# Editing a minibinder against a Corallococcus DUF3788 protein

The target is a DUF3788 family protein from Corallococcus, possibly a single domain of it.

Target sequence: MVPSTEELLEIARTYWPSQEDPNQELSPEELRLHALWQKKLAEPGPWDVLIEQLRKAFPEKGIGNITTSRDASFWCVIYPSRGREPPGLHWVYVGCASIIAPVYTVYRTLIEFGERQVFRQLDLEPPAVEPAITMARLMESTMGLSLLPPDIANHPAPVFVDWKSPPKTTLFHALFTSRPENFP

Starting 71-residue binder: MTNQEKAKIILEAAVQEVEDGEATPDSMAERYNQVFEHLIDARLKGEPSEKIEEYLEQVKDLIVYNIVNPN

In silico complex, binder last:
Amino acid sequence: MVPSTEELLEIARTYWPSQEDPNQELSPEELRLHALWQKKLAEPGPWDVLIEQLRKAFPEKGIGNITTSRDASFWCVIYPSRGREPPGLHWVYVGCASIIAPVYTVYRTLIEFGERQVFRQLDLEPPAVEPAITMARLMESTMGLSLLPPDIANHPAPVFVDWKSPPKTTLFHALFTSRPENFP
Amino acid sequence: MTNQEKAKIILEAAVQEVEDGEATPDSMAERYNQVFEHLIDARLKGEPSEKIEEYLEQVKDLIVYNIVNPN
């Protein structure tokens, strides 16, 4: 069950500050998020199961748990191949499972591989192709989460997150990651 | 030791793991979280934290590096 936009905005204001702190001190909201991460990282069980299920479903793909406690979600990535990616343009799939609301998303980035990794395109719309379909199914079955509709994800959120500020901050940034264009 | 000094040791260990061919995106994300805990503690205690932010960006680069260039 996806919470309403208004419920999600209230959640965002609980875990992220609504005012800029000129001294860059930790807000009470950020301390609440940090405390929640302490609980989630102590018993990460369902997330570890999801990662293993992805590895079993796609043994040929490079799959990594890249969760950092700086954002409000668990994070994983799916590369099209294990080992060294051949030069050229490849889609990298990213899954995010929020810890502050019962929602997930799957998105993808187009990256040019060569001597350097070069970010080319961000696509925040949940892809209707594999491996994104399987990732979405596992988010629902293993984590008990619901897909956040893209129109709600794009809704402005009047909060300050690590890499975005109003009016650029959206519910996507508050619930999942503030810098989806850049890993993590 | 200060939080900055502890965070630097963690970064140096992460770099060594990459050089030894033992790093994974998972292990580098764990290193990121360890450094982040020192950032939090530094801010709570009023210790300087700017260098810890720089260390966090370096560990993030190691995460990205190991996703792109797995051993």
């Amino acid at each position: 069950m996806v919470p309403s936009t208004e419920e999600l905005l209230e959640i965002a204001r609980t875990y992220w500050p609504s005012q800029e702190d000129p001294n860059q001190e930790l807000s009470p909201e950020e301390l609440r998020l940090h405390a929640l991460w302490q609980k989630k990282l102590a018993e990460p069980g369902p997330w570890d199961v999801l990662i293993e299920q992805l590895r079993k479903a796609f043994p040929e793909k490079g799959i990594g748990n890249i969760t950092t406690s700086r954002d409000a979600s668990f994070w994983c990535v799916i590369y099209p191949s294990r080992g060294r990616e051949p030069p050229g343009l490849h889609w990298v799939y990213v899954g995010c499972a929020s810890i502050i609301a019962p929602v997930y998303t799957v998105y993808r980035t187009l990256i040019e591989f060569g001597e350097r990794q070069v970010f080319r395109q961000l696509d925040l719309e949940p892809p209707a192709v594999e491996p994104a379909i399987t990732m979405a199914r596992l988010m629902e079955s293993t984590m008990g989460l619901s897909l956040l509709p893209p129109d709600i994800a794009n809704h402005p959120a009047p909060v300050f997150v690590d890499w975005k500020s109003p009016p650029k901050t959206t519910l996507f940034h508050a619930l999942f990651t503030s810098r989806p264009e850049n890993f993590p | 030791m200060t939080n900055q000094e502890k965070a630097k040791i963690i970064l140096e260990a992460a770099v060594q793991e990459v050089e030894d061919g033992e790093a994974t995106p998972d292990s580098m994300a764990e290193r990121y979280n360890q450094v982040f805990e020192h950032l939090i503690d530094a801010r709570l205690k009023g210790e300087p934290s700017e260098k810890i932010e720089e260390y966090l960006e370096q560990v993030k680069d190691l995460i990205v590096y190991n996703i792109v260039n797995p051993n």

The site spanned target helices, strands and loops, mixing arginines (R55, R70, R179) with hydrophobic residues (L26, I66, F183). The binder met it with helices 2 and 3 and a C-terminal loop. All structures and effects reported here were computed rather than measured. Each step edited the baseline, the best design up to that point.

## Step 1: F36L+V68L

With F36L+V68L, predicted affinity was lost. In the baseline, binder F36 in helix 2 lay against target S69 and R70, and loop residue V68 against target F113 and Q117. The variant could not be placed reliably, and neither edit could be singled out.

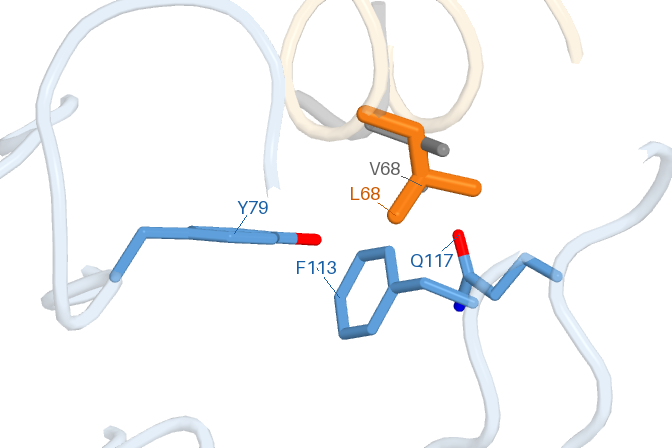
V68L overlaid on the earlier pose near target Y79, F113 and Q117, with the old side chain gray, the new one orange and target residues blue. In every panel, a dashed line is a polar contact in that particular model; a bond that most other predictions lack is treated as absent in the text.

## Step 2: F36L+R43Q

F36L+R43Q sharply worsened predicted affinity. Besides removing the ring at binder position 36, it replaced R43 in helix 2, which had rested on target L26 near the like-charged target R70. Any relief of repulsion was apparently insufficient, and no dependable pose emerged.

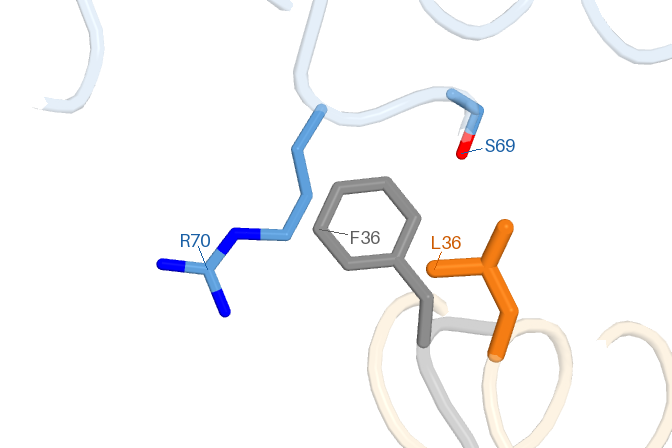
F36L beside target S69 and R70.

## Step 3: A29I+E37H

The A29I+E37H variant ranked below the baseline for predicted binding. In binder helix 2, A29 had contacted target I66, and E37 had hydrogen-bonded to target H34 and Q38. Crowding or the lost carboxylate could have been responsible, but the variant's position was too uncertain to tell.

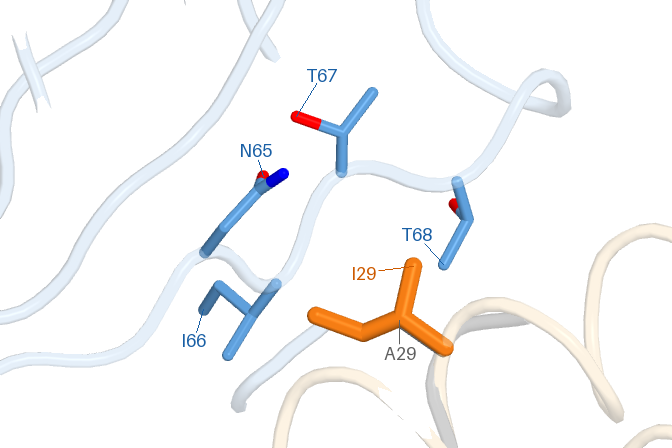
A29I overlaid on the earlier pose near target N65, I66, T67 and T68.

## Step 4: F36S

The F36S variant was predicted to bind less tightly than the baseline, and its pose was unresolved. This lone edit suggested that binder position 36 needed a broad surface against target S69 and R70, which serine could not supply.

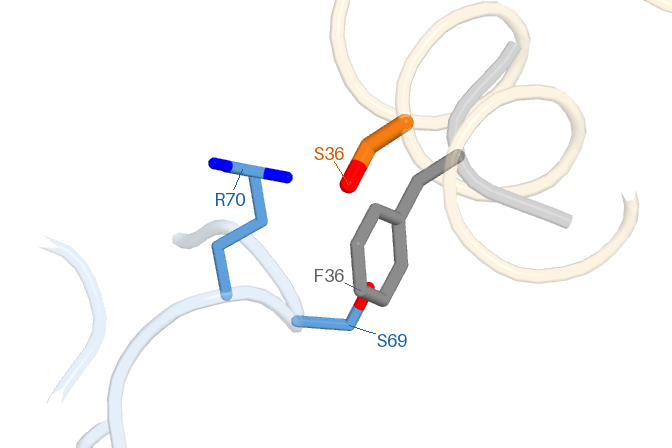
F36S beside target S69 and R70.

## Step 5: D26E

D26E brought a gain in predicted affinity and became the baseline. In binder helix 2, D26 had formed a salt bridge with target R55 and a hydrogen bond to the target N65 backbone. The longer glutamate kept the bridge and packed against N65. Elsewhere, binder R43 gained a hydrogen bond to the target Q24 backbone and binder L44 reached target L31, so the benefit may have been partly indirect.

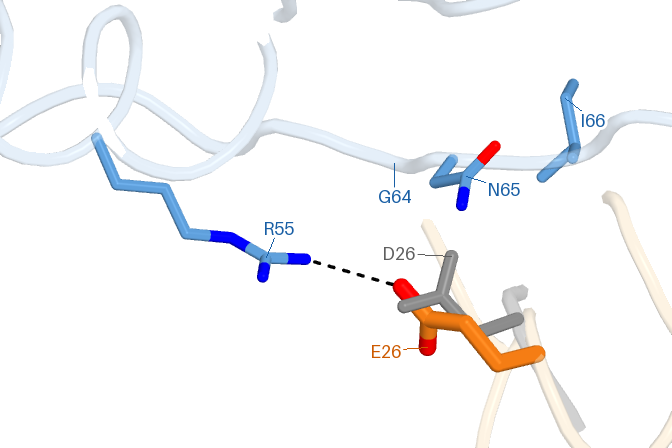
D26E beside target R55, G64, N65 and I66.

## Step 6: F36Y+N69F

F36Y+N69F improved predicted affinity, and both edits were carried forward. Binder Y36 preserved the aromatic contact with target S69 and R70. In the binder loop, N69 had lacked a stable partner, whereas F69 lay against target R84. Aromatic rings pair well with arginine, although neither edit's share was isolated.

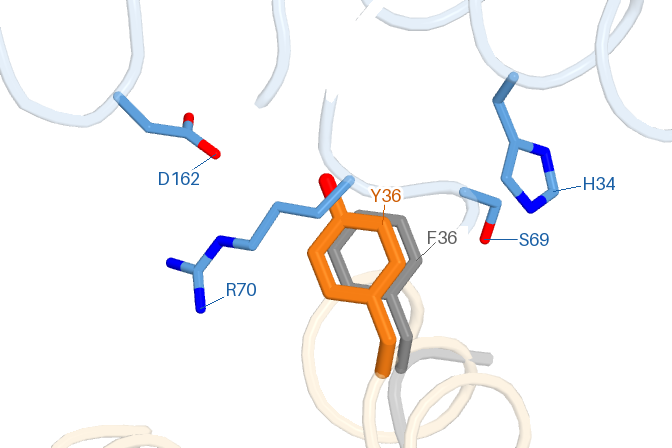
F36Y beside target H34, S69, R70 and D162.

## Step 7: Y32D+E37I

The Y32D+E37I variant ranked far below the baseline for predicted binding. Binder Y32 in helix 2 had packed against target T68 and R70 and hydrogen-bonded to R70. D32 instead made a hydrogen bond to T68 and a salt bridge with R70, while binder I37 lost the glutamate's bonds to target H34 and Q38. The binder shifted, and its E53 and E57 lost their bridges to target R70 and R179. One new charge pair apparently could not offset these losses.

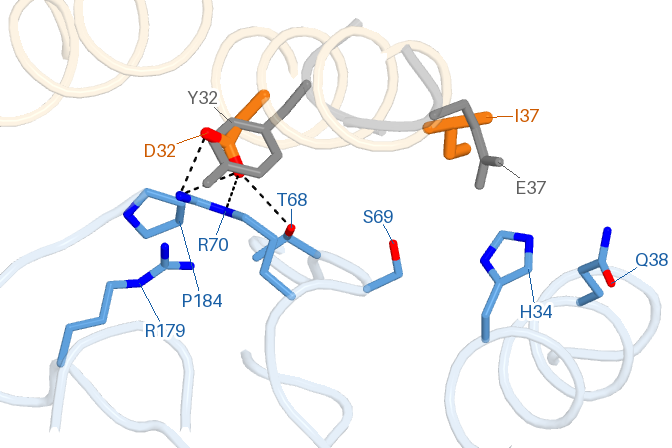
Y32D+E37I near target H34, Q38, T68, S69 and R70.

## Step 8: A29G+V64I

The A29G+V64I variant was expected to bind much less tightly, and had no trustworthy pose. Binder A29 had contacted target I66, and loop residue V64 had contacted target F183. Glycine may have weakened helix 2, or isoleucine may have crowded the loop.

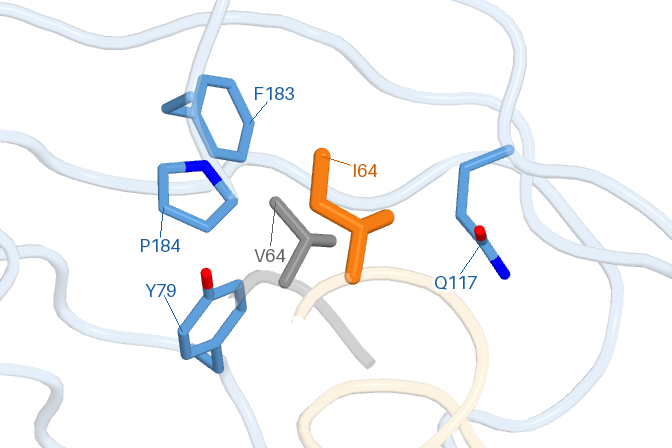
V64I near target Y79, Q117, F183 and P184.

## Step 9: L56N

With L56N, much predicted affinity was lost. Both side chains at this binder helix 3 position only grazed target R70, so direct contact did not explain the result. Binder E26, A29 and Y32 each lost an interaction, suggesting that leucine had helped hold the helices in place.

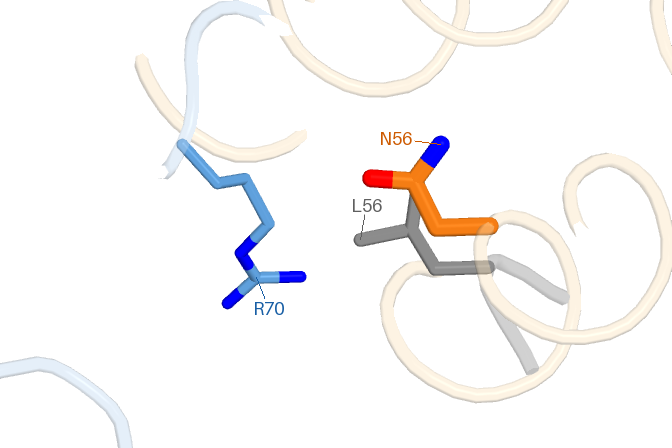
L56N beside target R70.

## Step 10: E26D+K60Q

E26D+K60Q worsened predicted affinity. Binder K60 in helix 3 had hydrogen-bonded to target N182 and lain along target N182, F183 and P184, whereas Q60 only brushed target W75 and P184. Binder D26 lacked the bridge to target R55 that the same residue had made in the starting design. The loss of lysine's long chain was therefore a plausible, though unisolated, cause.

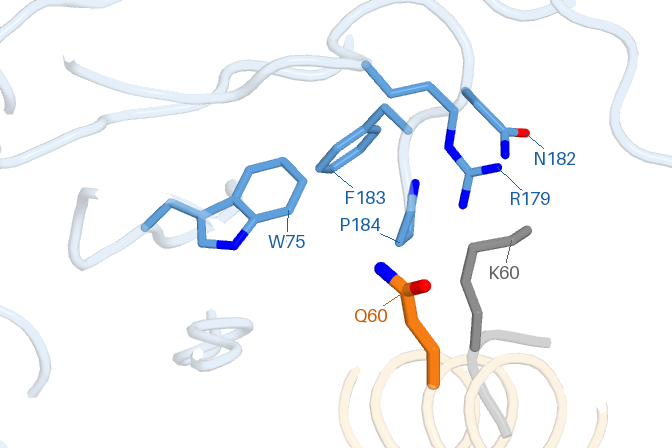
K60Q near target W75, R179, N182, F183 and P184.

## Step 11: E26D+L44F

The E26D+L44F variant ranked far lower for predicted binding and could not be positioned reliably. Binder E26 had engaged target R55 and N65, while L44 in helix 2 had nestled against target L26 and L31. Phenylalanine may have been too bulky for that patch.

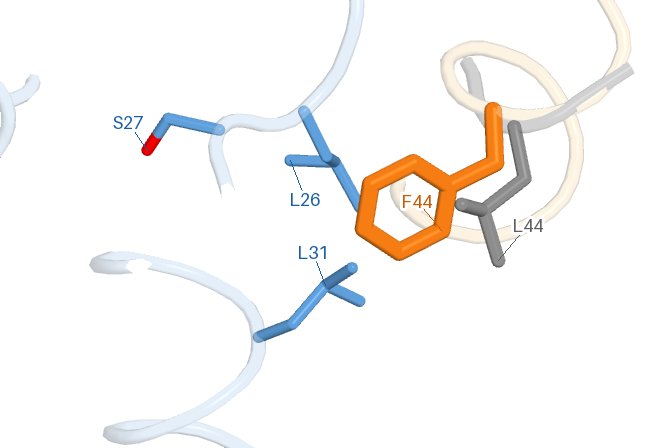
L44F overlaid on the earlier pose near target L26, S27 and L31.

## Step 12: R43N+L44I

The R43N+L44I variant was predicted to bind far less tightly, with no settled pose. Binder R43 had reached the target Q24 backbone, packed against target L26 and formed a salt bridge with target E30. Asparagine lacked that length and charge, and isoleucine's branching may have fitted the neighboring leucine patch poorly.

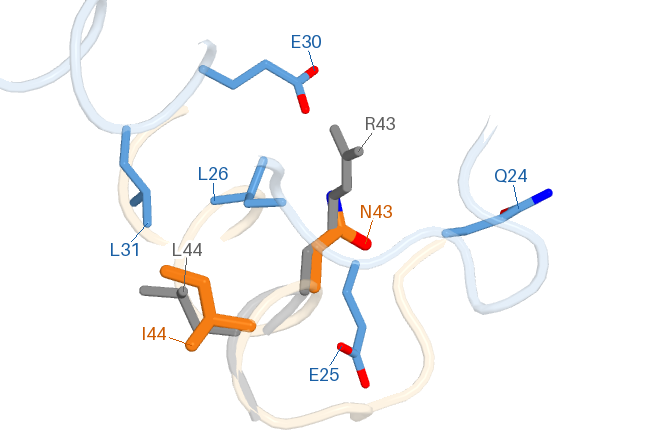
R43N+L44I overlaid on the earlier pose near target Q24, L26, E30 and L31.

## Step 13: R43Y+L44F

R43Y+L44F caused a large loss of predicted affinity and left the pose uncertain. The pair removed binder R43's charge and put two rigid rings where flexible chains had met target L26. Like the shorter replacements, the rings seemed ill suited to this spot.

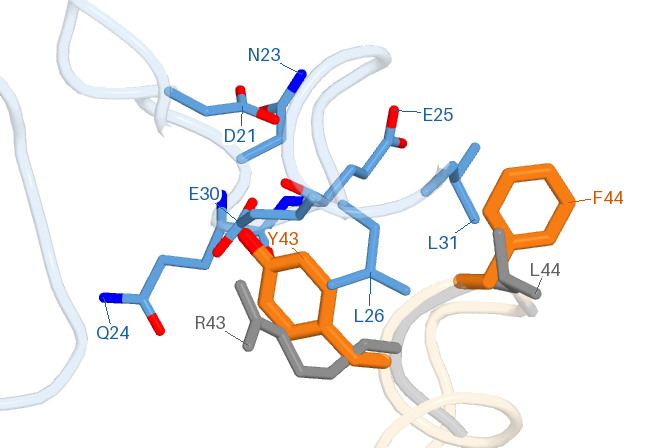
R43Y+L44F overlaid on the earlier pose near target Q24, L26, E30 and L31.

## Step 14: E26D+I67F

E26D+I67F improved predicted affinity and became the baseline. Binder D26 kept the bridge to target R55 and the contacts with N65, adding packing against target G64. Binder loop residue I67 had rested on target I66, V77 and Y79, yet F67 only skimmed target R82, G83 and R84.

The loop had rearranged. Binder F69 left target R84 for G62, I63, Y79 and R82, while binder N66 hydrogen-bonded to target R84, E85 and Q117. Binder R43 lost its bond to target Q24, and binder L44 its contact with target L31. The gain may have come from the new loop position rather than from F67's own contacts.

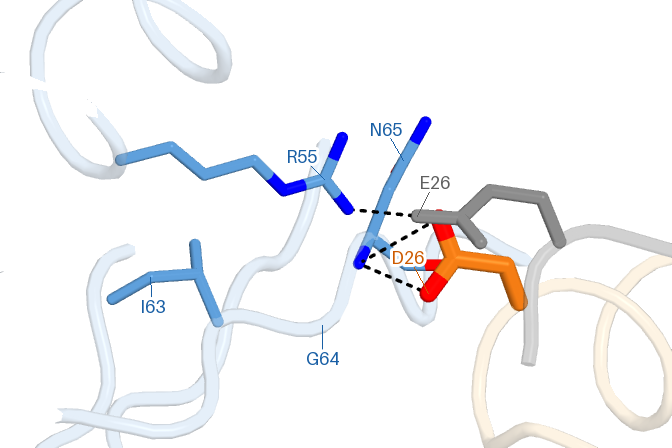
E26D beside target R55, I63, G64 and N65.

## Step 15: V68Y

The V68Y variant ranked far below the baseline for predicted binding. Binder V68 had packed against target R84, and the variant yielded no credible pose. The much larger tyrosine may have disrupted the loop's fit.

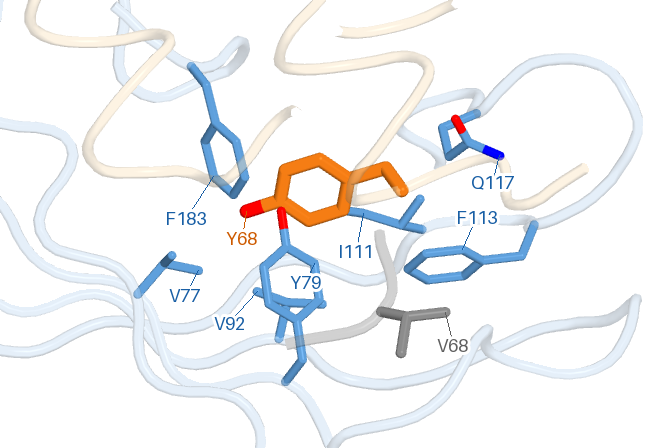
V68Y overlaid on the earlier pose near target Y79, F113, Q117 and F183.

## What this target wants from a binder

The best design came from step 14. It carried F36Y, I67F and N69F, with position 26 back to aspartate, and was predicted to bind far better than the start, through a confidently modelled interface.

Final sequence: MTNQEKAKIILEAAVQEVEDGEATPDSMAERYNQVYEHLIDARLKGEPSEKIEEYLEQVKDLIVYNFVFPN

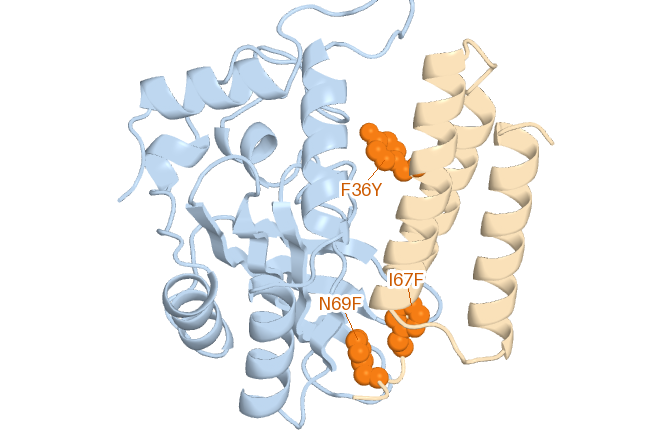
The final complex, with the target pale blue, the binder pale orange and side chains that differ from the start as orange spheres.

In binder helix 2, the predictions favored an acid at 26 for target R55, alanine at 29 against target I66, and aromatic rings at 32 and 36 beside target R70. The best design also kept N33 bonded to target T67 and S69, E37 bonded to target H34 and Q38, and I40, R43 and L44 around target L26.

In helix 3, it retained E53 and E57 opposite target R70 and R179, leucine at 56, and lysine at 60 along target N182 to P184. In the binder loop, the predictions favored valines at 64 and 68 and phenylalanines at 67 and 69.

The clearest things to avoid, each tested alone, were serine at binder position 36, asparagine at 56 and tyrosine at 68. Replacements at 29, 32, 37, 43, 44, 60 and 64 also lowered predicted binding, but only in pairs, so their individual costs remained uncertain.